# Reading an antibody interface on a diguanylate cyclase

The surface this antibody covers is a patchwork of helices, strands and loops, with hydrophobic side chains lying among charged ones. It belongs to a diguanylate cyclase from Gammaproteobacteria, possibly a single domain of the enzyme. The binder is an Fv, made of heavy and light variable domains.

Target sequence: MHIDHINISAPKAVLAIEKDFFCKVFQLAIGYRPNFSRNGYWLYATQTDSKDKNALVHLTESDEHSASPVKHYLDHVAFQLTGLARLLAKLDELGISYRTDSLPDIVMTQVFFTSPAGIGLEANFLNEIISP

Starting design: VH: QVQLVQSGAEVKKPGASVKVSCKGSGYTVSFNTSHWVRQAPGQRLEWIGEINFLYGTTKYNQKFKGRVTLTVDISASTAYMELSSLRSEDTAVYYCARGSITQYVTKFDIWGQGTLVTVSS VL: DVVMTQSPLSLPVTPGEPASISCRSSQSLLDKDGENQLNWYLQKPGQSPQLLIYGASNRASGVPDRFSGSGSGTDFTLKISRVEAEDVGVYYCMQALQLPFTFGQGTKVEIK

Modelled complex:
């Protein structure tokens, strides 16, 4: 069993910015999406071979959803990536605040940040460390 | 590359208004907040307020109660600060700065070049 | 408003020597997540401010490692291990825990 995707629902303007964010930060691309009654985007990994054709992030237009300043029980969603230095440089370029943690026992670096819509996110990196 | 470019210096009379622009280039402004800070001659830096590019929500320093209005134009990648009912004490260099929407640590990592506003009769 | 107090207000230095600037806040800057909401900025002559340190101790991108920040709660320190001629200017601490965000008076660092 594996997680097939996450879905984020938001008003049209927020959703478009969320789409740009995921594409730039996680290097995802807009791809095929069935013709649903609600507009949206399906975002696909671009760093994998052609056999991984899963849309990891679904974005669905909804006026029933709104931003909340209150922390939710779902604190974050984590993505495992490579290229720690490149991610940090991208977050700095885009002016996105983040926090890092190190798990030395398994040689993992975690980077925590928030999407423009307010979704808690983690990018983690096996066998990569922050350069001193 | 990544930069904030502000509108030029302005000379105003007491009671007038001024509107300063701040254009972001080399990055996506919609991921960020715009902050405004001023520095009168010989004085410390003073925070004026912030605006969220995506939601248009604002927070203001209460000192400027009712005199400051922050707006954004996402399509132009530009933030605006309007200060009304100008006084001679408002003579300062006005800066815009890039902030983050996220709440981990607030920082102003990119600043505009500053806009001198002179208020004199 | 949170009052930020810097010491010293003027700091003449000899190139190659260390420098230290103190910043105190009228109340704790430690947020509920354990982050100190304290930044350091440098304003070089004729320039806009530039970020040096955020979260009390994190160097901003491109800032030389001779700059370091320390402290927690109400007492914070910026250190320059070996001052260079390009380091002259006015250094400001800023708290970002409570609105309005507030700056210290500034510390003018200049070559003797």
């Amino acid at each position: 069993m594996h997680i097939d995707h996450i879905n984020i629902s938001a008003p049209k303007a927020v959703l478009a910015i969320e789409k740009d964010f995921f594409c730039k930060v996680f290097q995802l691309a807009i791809g095929y999406r069935p013709n649903f009654s609600r507009n949206g985007y399906w975002l696909y990994a671009t760093q994998t071979d052609s056999k991984d054709k899963n849309a990891l992030v679904h974005l669905t237009e909804s006026d029933e959803h709104s931003a909340s300043p209150v922390k939710h029980y779902l604190d974050h969603v984590a993505f495992q990536l490579t290229g720690l230095a490149r991610l940090l440089a991208k977050l700095d370029e885009l002016g996105i605040s983040y926090r890092t943690d190190s798990l030395p026992d398994i040689v993992m670096t975690q980077v925590f940040f928030t999407s423009p819509a307010g979704i808690g996110l983690e990018a983690n990196f096996l066998n990569e460390i922050i350069s001193p | 590359q990544v930069q904030l470019v502000q509108s030029g210096a302005e000379v105003k009379k007491p009671g007038a208004s001024v509107k300063v622009s701040c254009k972001g280039s080399g990055y996506t402004v919609s991921f960020n907040t715009s902050h405004w800070v001023r520095q009168a001659p010989g004085q410390r830096l003073e925070w004026i307020g912030e605006i969220n590019f995506l939601y248009g929500t604002t927070k203001y320093n209460q000192k400027f109660k009712g005199r400051v209005t922050l707006t954004v134009d996402i399509s132009a990648s530009t933030a605006y600060m309007e200060l009304s009912s100008l006084r001679s004490e408002d003579t300062a260099v006005y800066y815009c700065a890039r902030g983050s929407i996220t709440q981990y640590v607030t920082k102003f990592d990119i600043w505009g070049q500053g806009t001198l506003v002179t208020v004199s009769s | 408003d949170v009052v930020m107090t810097q010491s010293p207000l003027s700091l003449p230095v000899t190139p190659g020597e260390p420098a230290s600037i103190s910043c105190r806040s009228s109340q704790s800057l430690l947020d509920k997540d354990g982050e100190n909401q304290l930044n350091w900025y440098l304003q070089k002559p004729g320039q806009s401010p530039q970020l040096l340190i955020y979260g009390a101790s994190n160097r901003a991108s491109g800032v030389p490692d001779r700059f370091s920040g320390s402290g927690s709660g109400t007492d914070f320190t910026l250190k320059i291990s070996r001052v260079e001629a390009e380091d002259v200017g006015v250094y400001y601490c800023m708290q970002a825990l409570q609105l309005p965000f507030t700056f210290g008076q500034g510390t003018k660092v200049e070559i003797k």

Every structure and binding effect here, however plausible, is computed rather than measured. Numbering runs sequentially along each chain and follows no antibody scheme. Binder residues are called heavy or light, and each mutant is compared with the parent, the best design so far.

## Heavy L54A

Q: Comment on whether heavy L54A, in CDR-H2, favours or disfavours binding.

A: It is predicted to do neither. Leucine rests against target V14, I17 and P116, while alanine reaches only I17. A new contact between heavy V2 and target E93 may offset the loss. The starting design remains the parent.

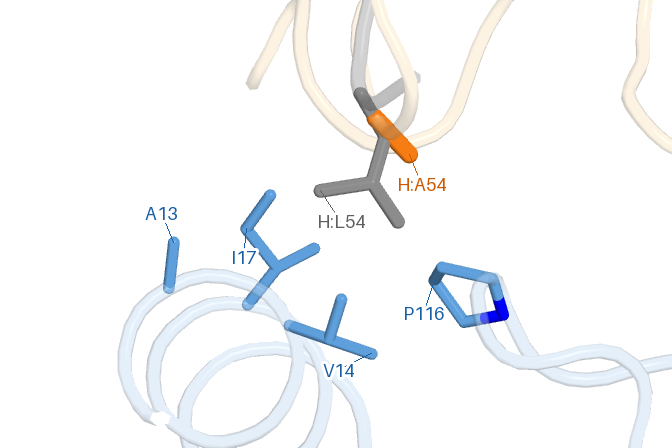
Heavy L54A, with the old side chain gray, the new one orange, and target A13, V14, I17 and P116 blue. Here and below, any dashes link polar atoms that lie close in one sampled model; only those that persist from model to model count as bonds in the text.

## Heavy T102A

Q: Does heavy T102A, in CDR-H3, favour binding or disfavour it?

A: Neither, the prediction suggests. Both side chains touch target T114, so the threonine hydroxyl seems dispensable here. The parent stays.

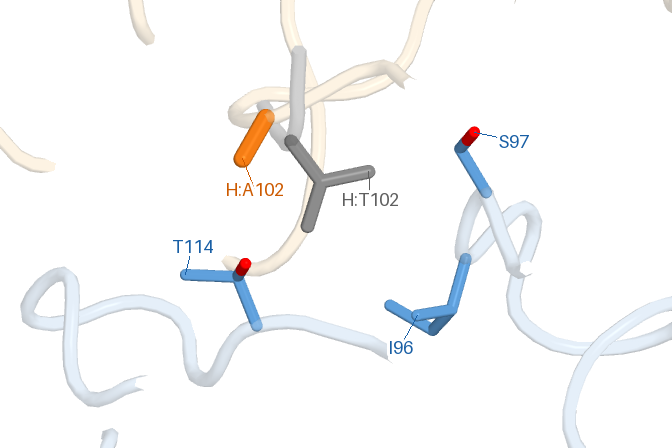
Heavy T102A beside target I96, S97 and T114.

## Heavy L54Q

Q: Verdict on heavy L54Q?

A: Detrimental to predicted binding, and not kept. The mutant cannot be placed reliably on the target. Since alanine is tolerated, the likely trouble is bringing a polar amide up to hydrophobic target V14, I17 and P116, more than losing the leucine.

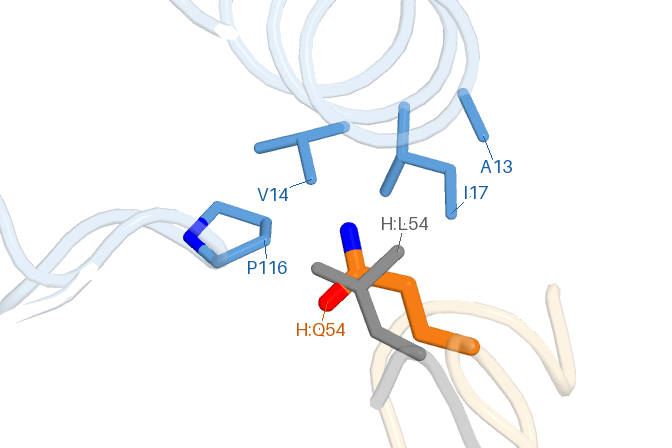
Heavy L54Q with target V14, I17 and P116.

## Heavy Y27W and heavy Y104M

Q: Comment on what heavy Y27W, in CDR-H1, and heavy Y104M, in CDR-H3, together do to binding.

A: Predicted binding is about the same. Heavy Y27 grazes target E93, whereas tryptophan leans on target L94. Methionine keeps the contacts of heavy Y104 with target F112 and F113 and adds Y98. Nearby, heavy T28 gains a hydrogen bond to target D20. Extra contacts need not mean a better design, and neither edit is kept.

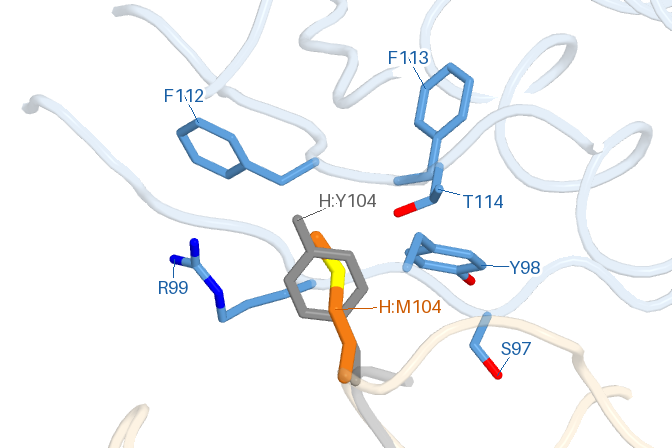
Heavy Y104M among target Y98, R99, F112 and F113.

## Heavy S100F

Q: Does heavy S100F, in CDR-H3, favour binding or disfavour it?

A: Strongly disfavours it, as modelled. Serine sits against target S97 and hydrogen-bonds to its backbone. Phenylalanine lacks the hydroxyl and is probably too bulky, though no dependable arrangement emerges to confirm this. The edit is dropped.

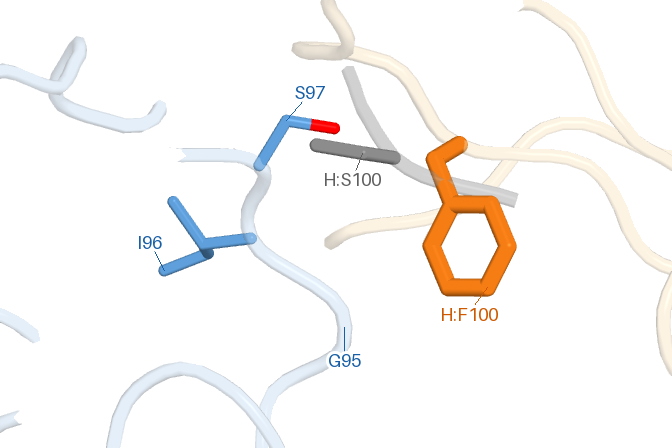
Heavy S100F next to target G95, I96 and S97.

## Light Y54L

Q: Verdict on the framework edit light Y54L?

A: Neutral, by prediction. Tyrosine only brushes target Y98, and leucine makes no lasting contact. Elsewhere, heavy Y55 picks up target A117 while heavy T102 leaves target T114. The position looks peripheral, and the parent stands.

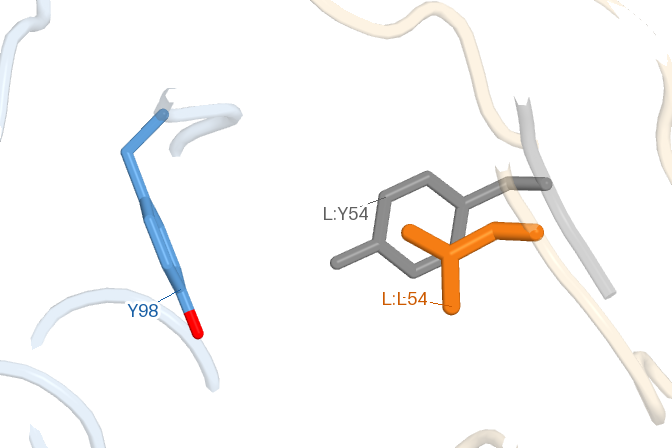
Light Y54L near target Y98.

## Heavy F31Y and light D33T

Q: Comment on whether heavy F31Y, in CDR-H1, with light D33T, in CDR-L1, favours or disfavours binding.

A: The pair disfavours predicted binding and is set aside. Heavy F31 nestles among target I17, D20, F21, K24, L94 and P116. Tyrosine keeps most of these, loses K24, and hydrogen-bonds to D20 and the F21 backbone. Light position 33 skims target K71 either way. Burying a hydroxyl may cost more than its bonds repay, but neither edit is tested alone.

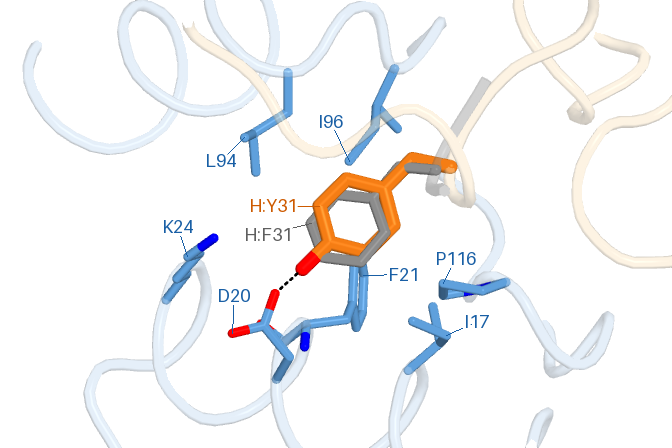
Heavy F31Y amid target I17, D20, F21, K24, L94 and P116.

## Heavy F31I

Q: Does heavy F31I favour binding or disfavour it?

A: Disfavours it sharply, in the prediction, and no trustworthy complex results. Isoleucine is hydrophobic too, but it is shorter and branches near the backbone, so it probably cannot fill the ring's place between target I17, F21 and L94. The parent keeps phenylalanine.

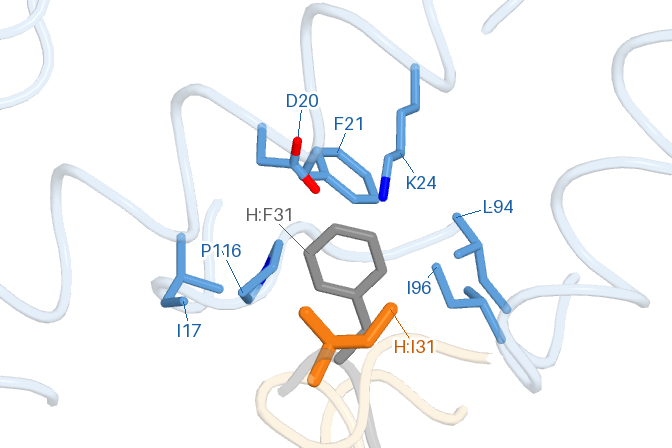
Heavy F31I with target I17, F21, L94 and P116.

## Heavy F31V

Q: Verdict on heavy F31V?

A: Highly detrimental to expected binding, and also discarded. Valine is smaller still, and again the binder's placement is uncertain. Together these mutants suggest that the pocket needs the reach and flat shape of a ring as well as hydrophobicity.

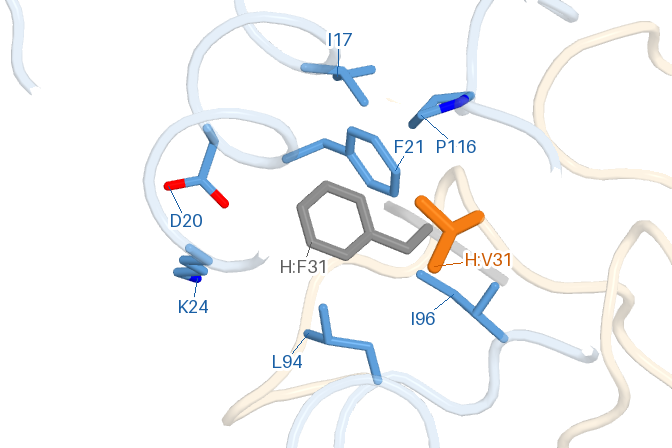
Heavy F31V with target I17, F21, L94 and P116.

## Heavy T28R and heavy Y104I

Q: Comment on how heavy T28R, in CDR-H1, with heavy Y104I affects binding.

A: The pair greatly weakens predicted binding and is dropped. In the parent, heavy T28 hydrogen-bonds to target K24, and heavy Y104 lies on target F112 and F113. Arginine might repel the lysine, or isoleucine might fit poorly where flexible methionine is tolerated. Without a reliable structure or separate mutants, the blame cannot be assigned.

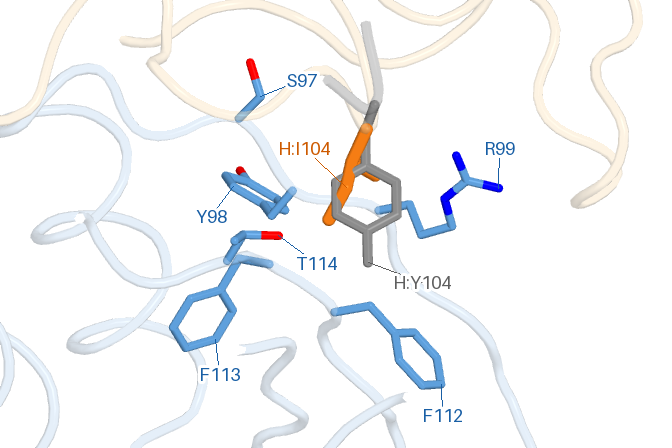
Heavy Y104I near target Y98, F112 and F113.

## Heavy S34A and light D33Y

Q: Does heavy S34A, in CDR-H1, with light D33Y favour binding or disfavour it?

A: Favours it, as computed. Light D33 hardly reaches target K71, whereas tyrosine lies against target R99, and aromatic rings often pair well with arginine. Heavy position 34 has no steady target contact before or after, though it could influence loop shape.

Meanwhile heavy Y55 gains target A117 and heavy I101 gains target P116, as heavy R98 loses its bond to target D92 and heavy T102 leaves target T114. Neither edit can claim the credit alone, and both pass into the new parent.

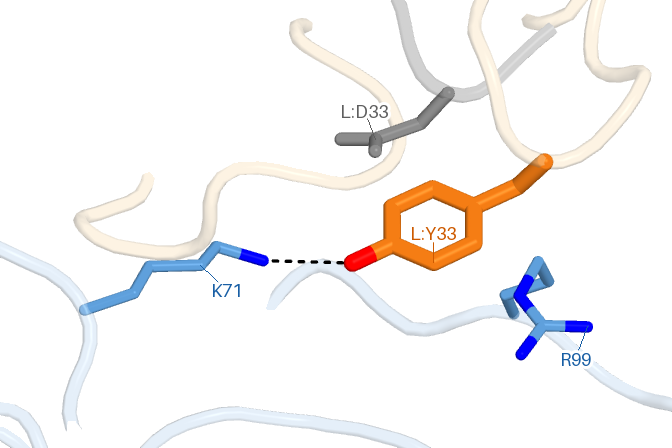
Light D33Y with target K71 and R99.

## Heavy Y104Q

Q: Verdict on heavy Y104Q?

A: Detrimental, the prediction says. In this parent, tyrosine touches target Y98, R99, F112 and F113. Glutamine holds Y98 and R99 but loses the phenylalanines, plausibly because an amide offers them little hydrophobic surface. Contacts regained by heavy R98 do not compensate, and tyrosine stays.

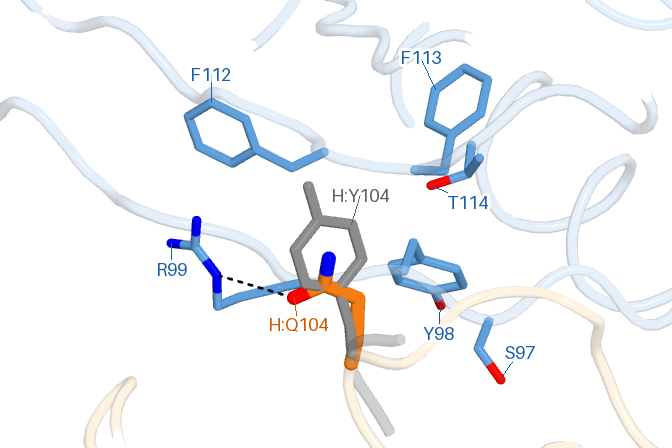
Heavy Y104Q beside target Y98, R99, F112 and F113.

## Heavy N32S

Q: Comment on whether heavy N32S, in CDR-H1, favours or disfavours binding.

A: It is expected to disfavour binding. Asparagine hydrogen-bonds to the backbone of target L94 and G95. Serine, though polar, makes no consistent contact and is presumably too short to bridge the gap. The parent is unchanged.

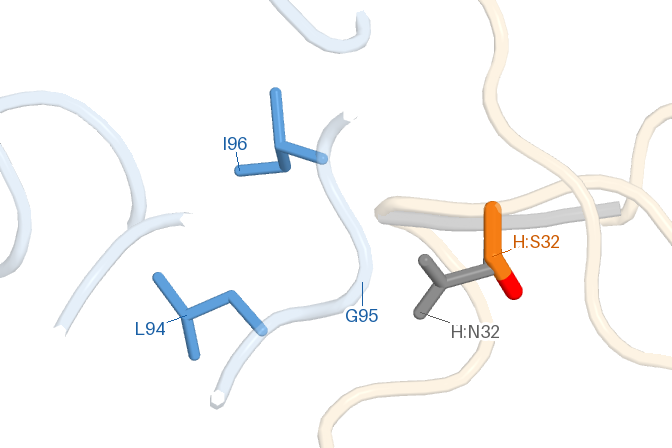
Heavy N32S alongside target L94, G95 and I96.

## Heavy G99L

Q: Does heavy G99L, in CDR-H3, favour binding or disfavour it?

A: Favours it, by prediction, and this mutant becomes the parent. Leucine, like glycine, scarcely meets target G95, but the binder shifts on the target. Heavy R98 and S100 settle against target G95, and heavy I101 against target S97, while heavy F31 leaves target K24 and heavy Y55 leaves target A117. The benefit appears indirect, perhaps because replacing a flexible glycine reshapes or steadies the loop.

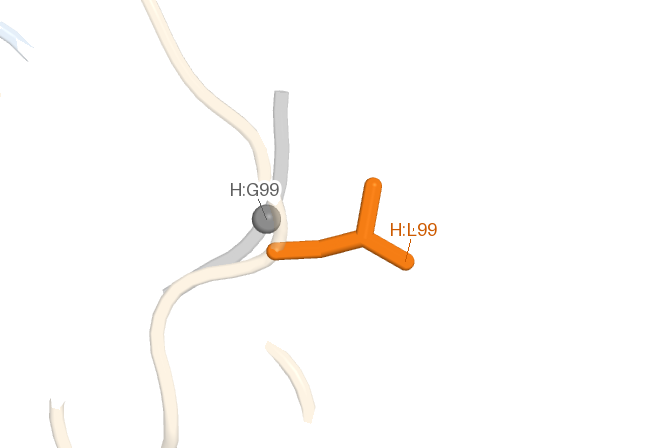
Heavy G99L, with no target residue close enough to be drawn.

## Heavy T33A

Q: Verdict on heavy T33A, in CDR-H1?

A: Severely detrimental to modelled binding, so it is rejected. Neither side chain steadily touches the target, and heavy Y27 even gains a contact with target F21. The contacts do not explain the result, though threonine may support the loop from within.

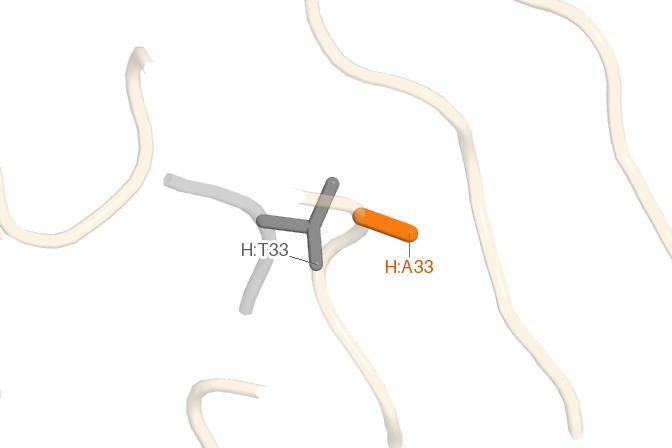
Heavy T33A, with no target residue near enough to show.

## Heavy S30V

Q: Comment on whether heavy S30V, in CDR-H1, helps or hinders binding.

A: It hinders predicted binding. Serine touches target I17, while valine meets target P116 instead, and heavy F31 loses target I17 as well. The branched side chain may disturb how the neighbouring ring sits. Serine is retained.

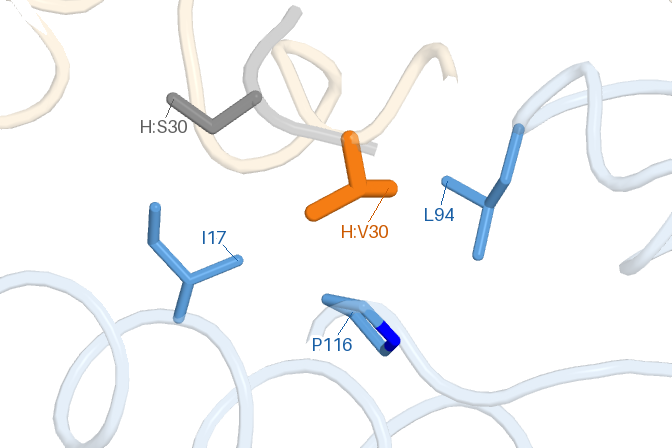
Heavy S30V near target I17, L94 and P116.

## Heavy Q103N

Q: Does heavy Q103N, in CDR-H3, favour binding or disfavour it?

A: Favours it, as modelled, and the edit is kept. Both residues pair backbone to backbone with target Y98, rest on R99, and hydrogen-bond to the side chain and backbone of T100. Asparagine merely gives up packing against target T100, so no new contact explains the gain. A shorter side chain may sacrifice less freedom in forming the same bonds.

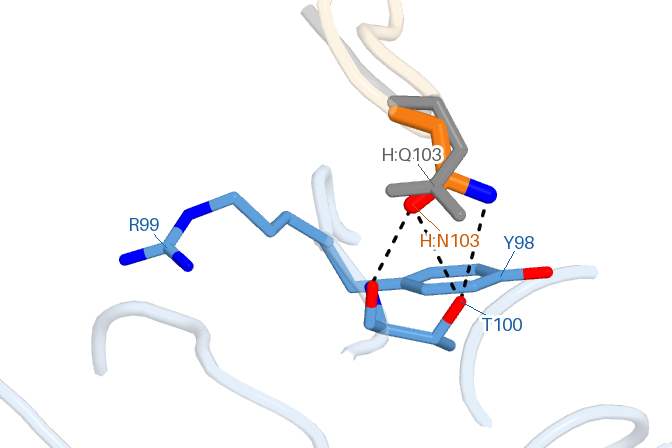
Heavy Q103N against target Y98, R99 and T100.

## The resulting design

The best design carries heavy S34A, G99L and Q103N with light D33Y. It is predicted to bind far better than the start, and its interface is modelled with confidence.

Final design: VH: QVQLVQSGAEVKKPGASVKVSCKGSGYTVSFNTAHWVRQAPGQRLEWIGEINFLYGTTKYNQKFKGRVTLTVDISASTAYMELSSLRSEDTAVYYCARLSITNYVTKFDIWGQGTLVTVSS VL: DVVMTQSPLSLPVTPGEPASISCRSSQSLLDKYGENQLNWYLQKPGQSPQLLIYGASNRASGVPDRFSGSGSGTDFTLKISRVEAEDVGVYYCMQALQLPFTFGQGTKVEIK

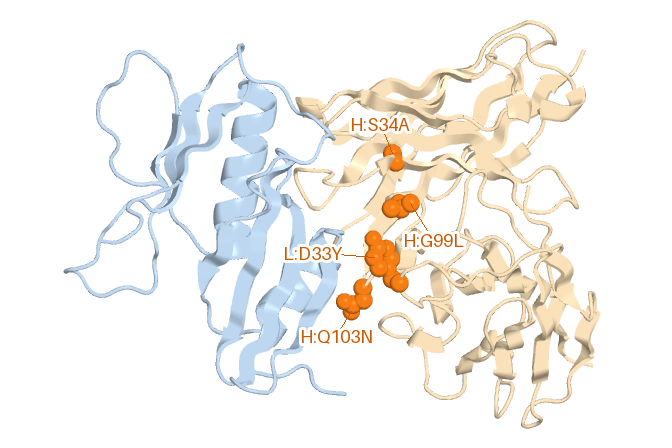
The whole final complex, with the target pale blue, the binder pale orange, and side chains that differ from the start as orange spheres.

## What this target wants from a binder

The predictions favour phenylalanine at heavy 31, which ends up among target I17, F21, L94, I96 and P116. Around it they favour asparagine at heavy 32 to reach the target backbone, serine over valine at heavy 30, and threonine at heavy 33 despite its lack of steady contact. Heavy 54, facing target V14 and P116, does best when nonpolar.

Along the target strand from Y98 to T100, they favour backbone pairing through heavy I101 and N103, with the shorter amide at 103. Leucine is preferred to glycine at heavy 99, and serine to phenylalanine at heavy 100. Heavy 104 suits tyrosine, which finally engages target R99, although methionine is tolerated in an early paired edit. Tyrosine at light 33 and alanine at heavy 34 are supported only as a pair.

The predictions argue against short branched residues in the phenylalanine pocket, glutamine at heavy 54 or 104, and bulk at heavy 100. They also warn against assuming that a loop residue is unimportant because it hardly touches the target.